Biochemist: The target is a bacterial DUF3703 domain-containing protein, with this sequence: MNIRQAVKPYVVERLHMAKSAFLNDQSKEGFRHLENAHVLGQHSTYFHTRVHFEMLKYGFRQGDTNEVFGQILRIIGAITKTSLGLLPRGNTGGANVSAFKSMPISPENLAILDKIKHESK

The starting minibinder is: MEFSDEEIEKFLKKAEKKLKKIFKKAKGPEFVVELLKNPESIEILLEIVKELIAIVLGVKVKDPNILKALEKAFKKAVKKLAKLVEKKIEEAQ

Folding the sequences together gives this model.
């Protein structure tokens, strides 16, 4: 099972939870689900980018110019990471904007990441 | 609004091709700073950004005044990113 298929059920679930939260005007909770989806999906270029598309949409919805352009740059970074292998091979994560922003990893997400690691062999 | 898998994959393929032209000479994080200051590279990145925004908003932006404002805001964000990367490189030395 490839990484995209392995992460799909966990990422899609969080994307659905985010959509539901946004429809109920729970913008903070919705973005929290996007953050969790990001943690779980960041090793799949497709899902990493897919989550950032949702975060970008959130930025537009909030009218937050800094969030909008921050997400744009993270999408470029996500594509760069896959295209060239530059950031996994690089000295630091300095070339990838997402590498400068720490994401919290809950015990629940750590357990899911462990499952994904075993399923993606 | 739901993004189709096809739209995202088409965007990724096109953007990846354009980014490969920019990053062919990548040699670590210092290269990123040089790239973000290169006008030709910025024009390529802006084309990617316009397509990305069209997908996210579901409409292609055609108003010249909005496009000019987008270009100005993007260049400002890129300048901030270049300064941040420079600072991180200095802190690592």
């Amino acid at each position: 099972m490839n990484i995209r298929q392995a992460v799909k059920p966990y990422v899609v679930e969080r994307l659905h939870m985010a959509k539901s939260a946004f429809l109920n005007d729970q913008s903070k909770e919705g973005f929290r689900h996007l953050e969790n989806a990001h943690v779980l999906g960041q090793h799949s270029t497709y899902f990493h980018t897919r989550v950032h598309f949702e975060m970008l949409k959130y930025g537009f919805r909030q009218g937050d110019t800094n969030e909008v352009f921050g997400q744009i740059l993270r999408i470029i970074g996500a594509i760069t990471k896959t295209s060239l292998g530059l950031l996994p091979r690089g000295n630091t994560g300095g070339a990838n904007v997402s590498a400068f922003k720490s994401m919290p990893i809950s015990p629940e997400n750590l357990a899911i990441l462990d499952k994904i690691k075993h399923e993606s062999k | 609004m739901e993004f189709s898998d096809e739209e995202i994959e088409k965007f990724l393929k096109k953007a990846e091709k354009k980014l490969k032209k920019i990053f062919k000479k990548a040699k670590g994080p210092e290269f990123v700073v040089e790239l973000l200051k290169n006008p030709e590279s910025i024009e390529i990145l802006l084309e990617i950004v316009k397509e990305l925004i069209a997908i996210v908003l579901g409409v292609k932006v055609k108003d010249p005044n909005i496009l000019k404002a987008l270009e100005k805001a993007f260049k400002k964000a890129v300048k901030k990113l270049a300064k941040l990367v420079e600072k991180k490189i200095e802190e690592a030395q």

Structural biologist: All the structures and binding outcomes here are computational predictions, not measurements.

Biochemist: In the binder's first helix, F11 rests on target F53 and I79, and L19 on target I76 and I79. What does F11V+L19V do?

Structural biologist: It underperforms the starting design badly in silico. No reliable bound arrangement emerges. Two shorter side chains probably leave this hydrophobic surface poorly covered, though their effects can't be separated.

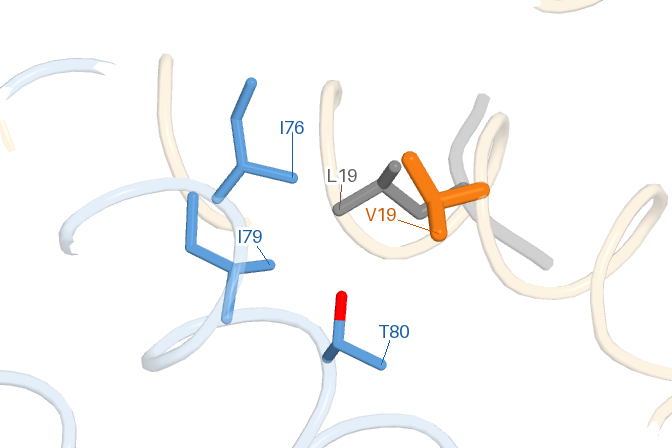
Binder L19V, overlaid on the earlier pose near target I76, I79 and T80, with the old side chain gray, the new one orange and target residues blue. In every panel, a dashed line is a polar contact in that particular model; a bond that most other predictions lack is treated as absent in the text.

Biochemist: How about L12I+L52M? Binder L12 touches target Y46, T49 and I79, while L52, in helix 3, touches F53, L56, I72 and I75.

Structural biologist: This mutant outperforms the start in silico and becomes the baseline. I12 keeps Y46 and T49, M52 trades L56 for I76, and binder E16 now meets I79. Flexible methionine may fit the hydrophobic patch better, but either substitution could be responsible.

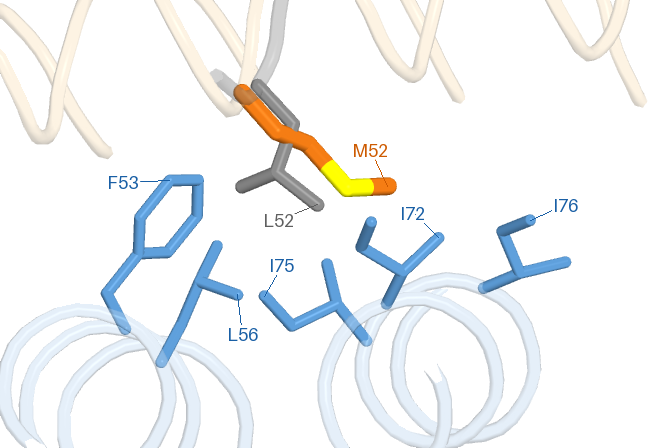
Binder L52M among target F53, L56, I72, I75 and I76.

Biochemist: Binder E16 lies against target I79, and binder I55 against F53. What happens with E16K+I55W?

Structural biologist: In silico it underperforms the baseline. Both new residues keep those partners, but binder F3 loses target R50 and E54, and binder I8 exchanges F53 for R50. The bulky tryptophan may crowd its neighbors around F53, or the charge reversal may matter.

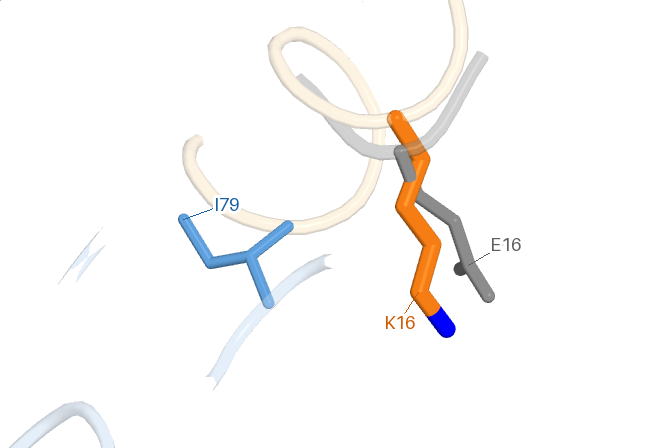
Binder E16K beside target I79.

Biochemist: In helix 4, the binder's small A77 touches target F69. And A77Y?

Structural biologist: It outperforms the baseline in silico, so we carry it forward. Y77 reaches target L73 as well as F69, and binder F74 also settles against F69. The ring likely covers hydrophobic surface beyond alanine's reach.

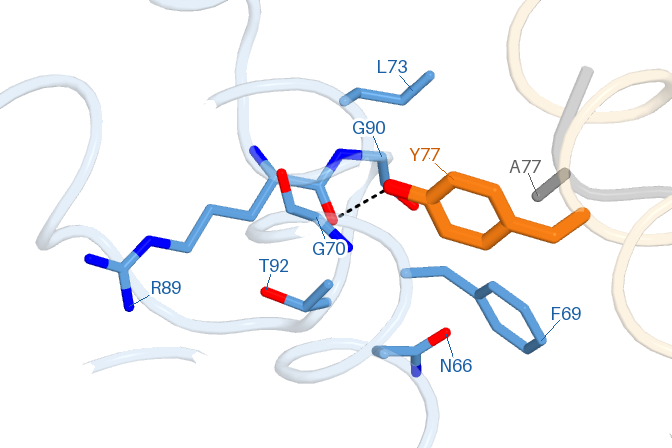
Binder A77Y with nearby target residues, including F69 and L73.

Biochemist: Consider F3L+D5N. Binder F3 contacts target R50, F53, E54 and K57, with a backbone hydrogen bond to R50. Binder D5 hydrogen-bonds to Y46 and forms a salt bridge with R50.

Structural biologist: The mutant matches the baseline in silico and isn't kept. L3 retains the backbone bond and rests on F53, E54 and K57, while N5 hydrogen-bonds to Y46 and R50. These similar contacts seem to compensate for the lost ring and charge.

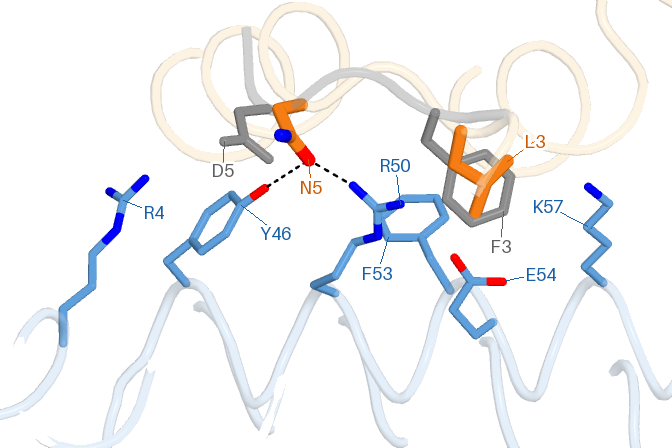
Binder F3L+D5N near target Y46, R50, F53, E54 and K57.

Biochemist: The binder's L84, in helix 4, has no consistent target contact. What about L84N?

Structural biologist: Performance in silico is essentially unchanged, and the baseline stays. Asparagine finds no lasting partner either, which probably explains the tolerance.

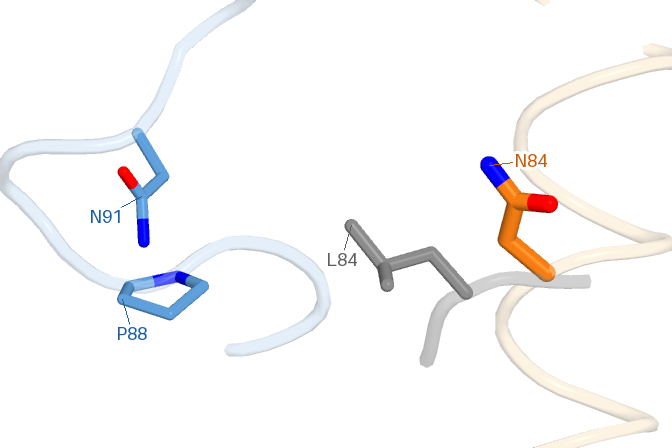
Binder L84N with target P88 and N91.

Biochemist: D5R reverses the charge of the binder residue that pairs with target R50 and bonds to Y46. How does it fare?

Structural biologist: It comes out level in silico, so D5 remains. R5 still leans on Y46 but lacks both polar links and sits near the target's positive K8. Binder E9 also loses its salt bridge with target R4. These charge pairs apparently add little, perhaps because water competes for them.

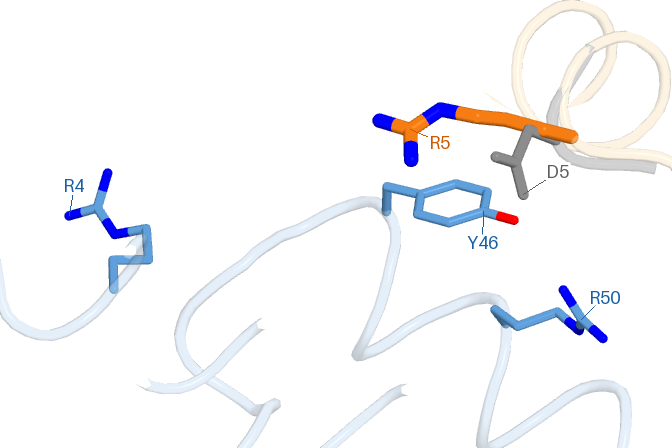
Binder D5R near target R4, Y46 and R50.

Biochemist: Binder I8 sits against target Y46 and F53, and binder E9 touches Y46 and pairs with R4. What comes of I8P+E9P?

Structural biologist: It underperforms by a wide margin in silico. The binder shifts, P8 keeps only Y46, P9 has no stable partner, and binder F11 loses F53. Proline cannot donate a backbone hydrogen bond, so two in succession likely distort helix 1.

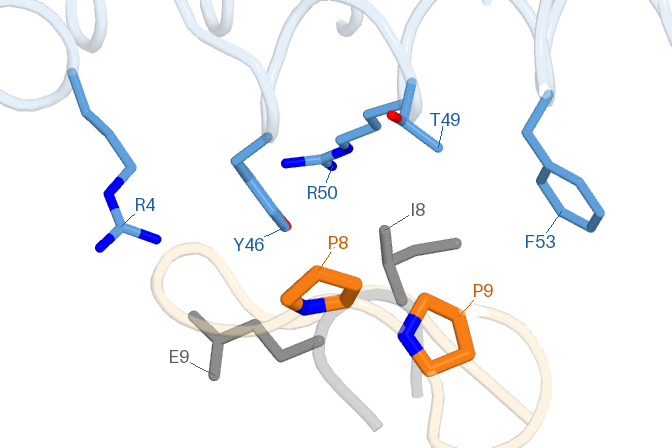
Binder I8P+E9P near target R4, Y46, T49, R50 and F53.

Biochemist: In the baseline, F11 contacts target F53, I75 and I79, while F31, in helix 2, has no persistent target partner. And F11T+F31D?

Structural biologist: That mutant heavily underperforms in silico. T11 holds only F53, D31 makes no steady contact, and binder M52 loses I76. Small, polar threonine probably covers the patch poorly, although aspartate might also disturb the binder's own packing.

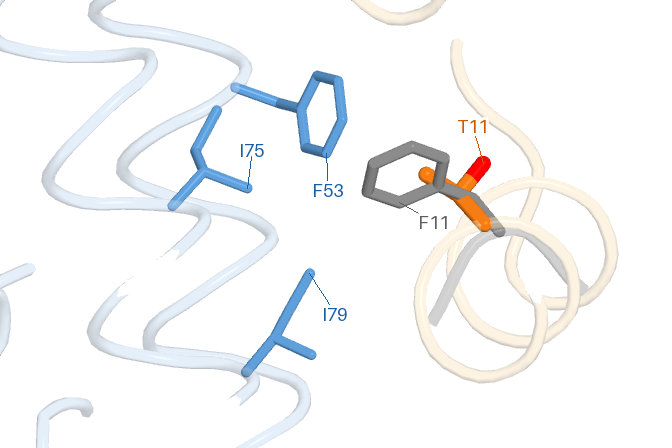
Binder F11T with target F53, I75 and I79.

Biochemist: What does I8L do to the binder's contacts with target Y46 and F53?

Structural biologist: It performs on a par with the baseline in silico and isn't adopted. L8 keeps both and adds R50, while binder F11 loses I75. The two similarly sized hydrophobic residues appear interchangeable here.

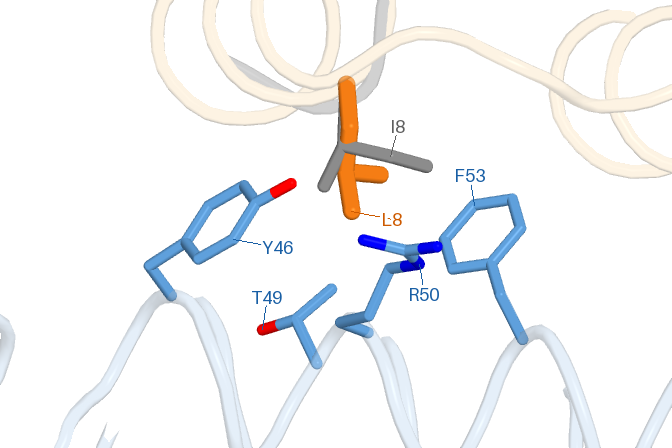
Binder I8L against target Y46, T49, R50 and F53.

Biochemist: Take M52W+F74V. Binder M52 nestles among target F53, I72, I75 and I76, and binder F74 lies on F69.

Structural biologist: In silico, it underperforms severely. The binder moves, W52 swaps I76 for L56, and V74 leaves F69 and only grazes I76. Binder F11 also loses F53. Tryptophan may be too bulky for this spot, valine too small to reach F69, or both.

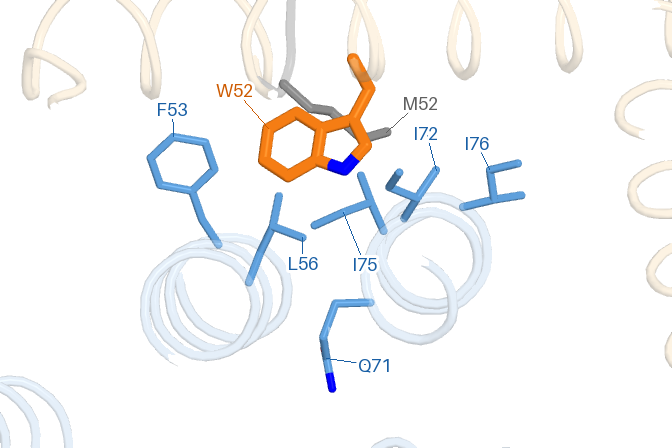
Binder M52W among target residues including F53, L56, I72, I75 and I76.

Biochemist: Binder I12 now touches target Y46, T49 and I79. What about I12Y?

Structural biologist: Tyrosine underperforms isoleucine in silico. It keeps I79 and gains T45, but gives up Y46 and T49. The ring probably doesn't fit the space isoleucine occupies and points elsewhere.

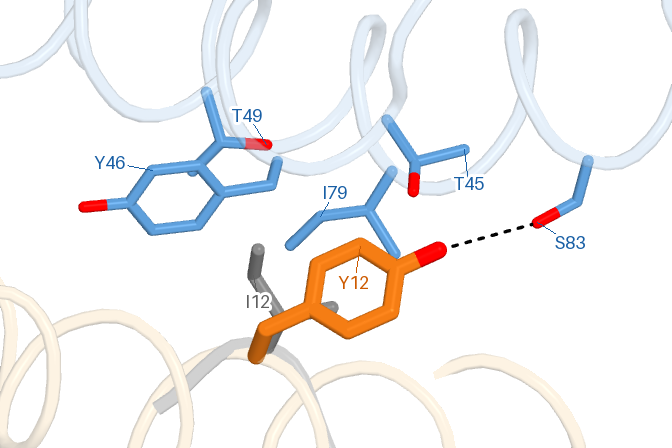
Binder I12Y near target T45, Y46, T49, I79 and S83.

Biochemist: Binder E2 forms salt bridges with target K19 and K57, close to the like-charged E54. Binder Y77 covers F69 and L73. How does E2F+Y77D do?

Structural biologist: The pair underperforms in silico. F2 exchanges the salt bridges for packing against target L15, H16, K19 and R50, while D77 retains only F69. A short, charged residue likely suits that hydrophobic surface poorly, though E2F may contribute.

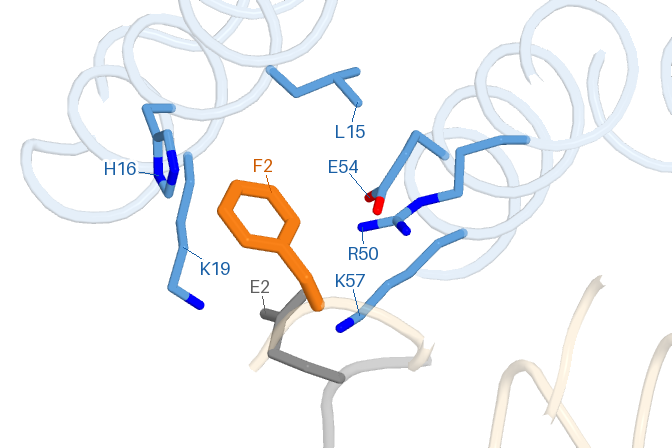
Binder E2F with target L15, H16, K19, R50, E54 and K57.

Biochemist: And F11G+L81A? Binder F11 spans target F53, I75 and I79, and binder L81 touches L73.

Structural biologist: It underperforms dramatically in silico. G11 has no lasting contact, A81 merely brushes L73, and binder M52 loses I76. Glycine removes the ring and may loosen the helix. Each mutant replacing F11 has fared very poorly, which suggests it is an anchor, but each also carries another substitution.

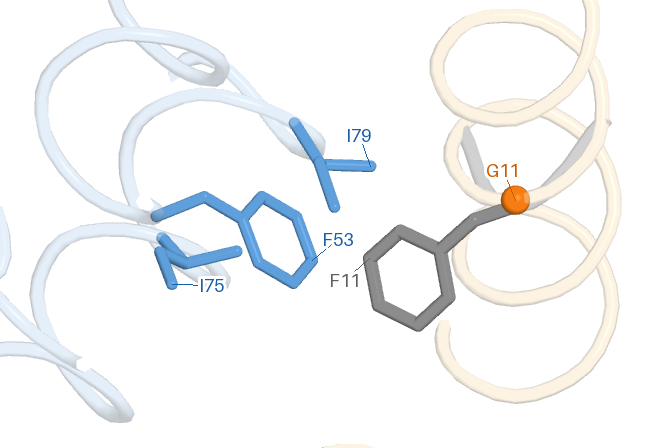
Binder F11G beside target F53, I75 and I79.

Biochemist: Binder I12 meets target Y46, T49 and I79, and binder V32 meets the target's L84. What is the result of I12V+V32F?

Structural biologist: The mutant underperforms the baseline in silico. Binder V12 keeps T49 and I79 but not Y46, while F32 stays on target L84. Valine may be too short, though D5R loses that same contact without a penalty, so the larger F32 could matter too.

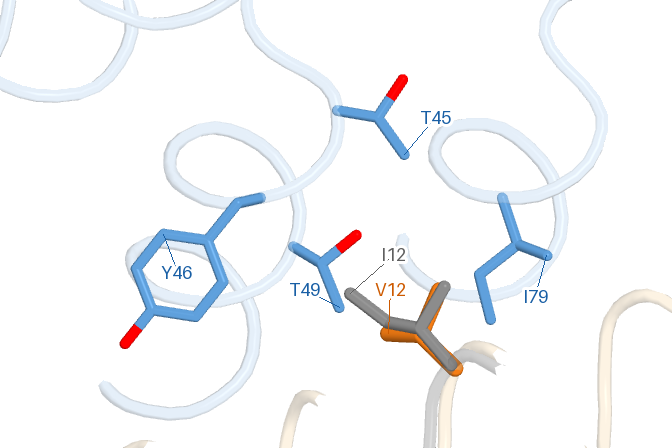
Binder I12V near target T45, Y46, T49 and I79.

Biochemist: Binder M52 contacts target F53, I72, I75 and I76, and Y77 contacts F69 and L73. What about M52L+Y77L?

Structural biologist: Together, the leucines underperform in silico. L52 regains L56 but loses I72 and I76, and L77 keeps F69 while trading L73 for T65. Both remain hydrophobic, so shape and reach probably matter, though I can't divide the effect between them.

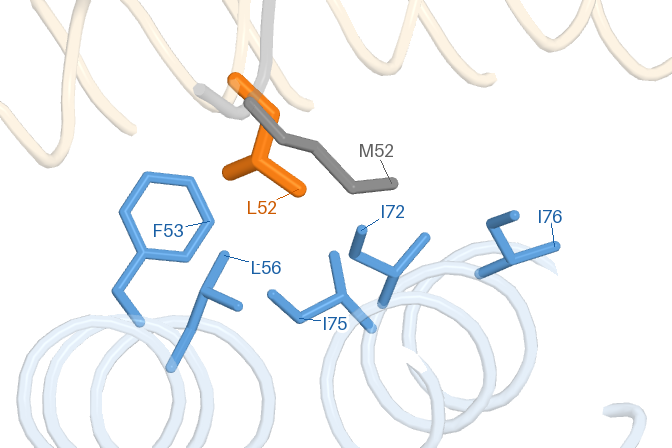
Binder M52L among target F53, L56, I72, I75 and I76.

Biochemist: Binder L36, in helix 2, makes no regular contact with the target. What does L36Y do?

Structural biologist: It outperforms the baseline in silico and replaces it. Y36 has no steady target partner either. Elsewhere, binder M1 gains target L15, L45 gains I76 and F74 gains I72, while F11 loses I75. Tyrosine might adjust how the binder's helices pack, but its own contacts don't explain the improvement.

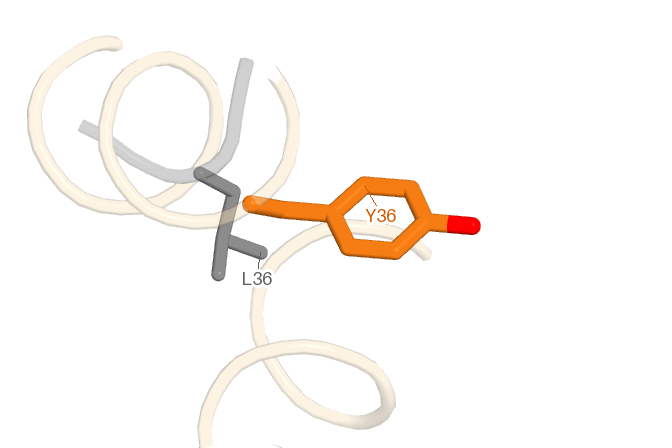
Binder L36Y, with no target residue close enough to be drawn.

Biochemist: Which design is best overall?

Structural biologist: The one carrying L12I+L36Y+L52M+A77Y. It far outperforms the start in silico, with a confidently predicted interface. Its sequence is: MEFSDEEIEKFIKKAEKKLKKIFKKAKGPEFVVELYKNPESIEILLEIVKEMIAIVLGVKVKDPNILKALEKAFKKYVKKLAKLVEKKIEEAQ

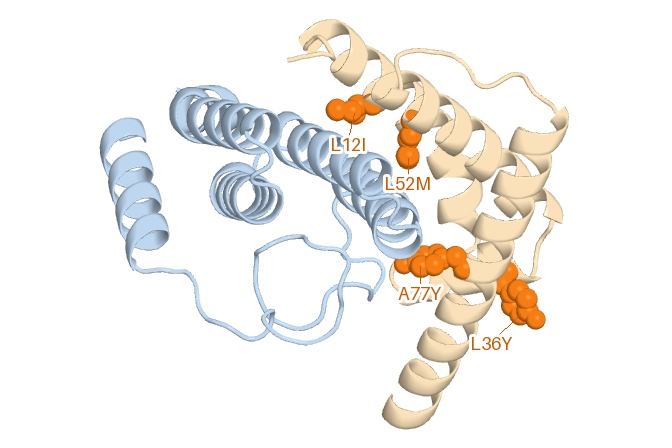
The final complex, with the target pale blue, the binder pale orange and the side chains that differ from the start shown as orange spheres.

Biochemist: So what does this target want from a binder?

Structural biologist: The predictions favor well-fitted hydrophobic side chains over the target's F53, F69, I72, L73, I75, I76 and I79. In binder helix 1, that means an aromatic F11 against F53 and I79, with L19 covering I76. Position 8 accepts isoleucine or leucine, and a medium-sized aliphatic residue such as I12 suits the space by target Y46 and T49.

In helix 3, the favored designs have a flexible methionine at 52, although it is never tested alone. In helix 4, tyrosine at 77 spans target F69 and L73, with F74 alongside. Away from the interface, tyrosine is also favored at binder position 36.

The charge at binder position 5 and the side chain at 84 appear to matter little. The predictions argue against consecutive prolines in helix 1 and tyrosine at 12. Judging from paired substitutions, they also discourage shrinking the binder's hydrophobic contact residues, putting aspartate at 77, or placing tryptophan at 52 or 55.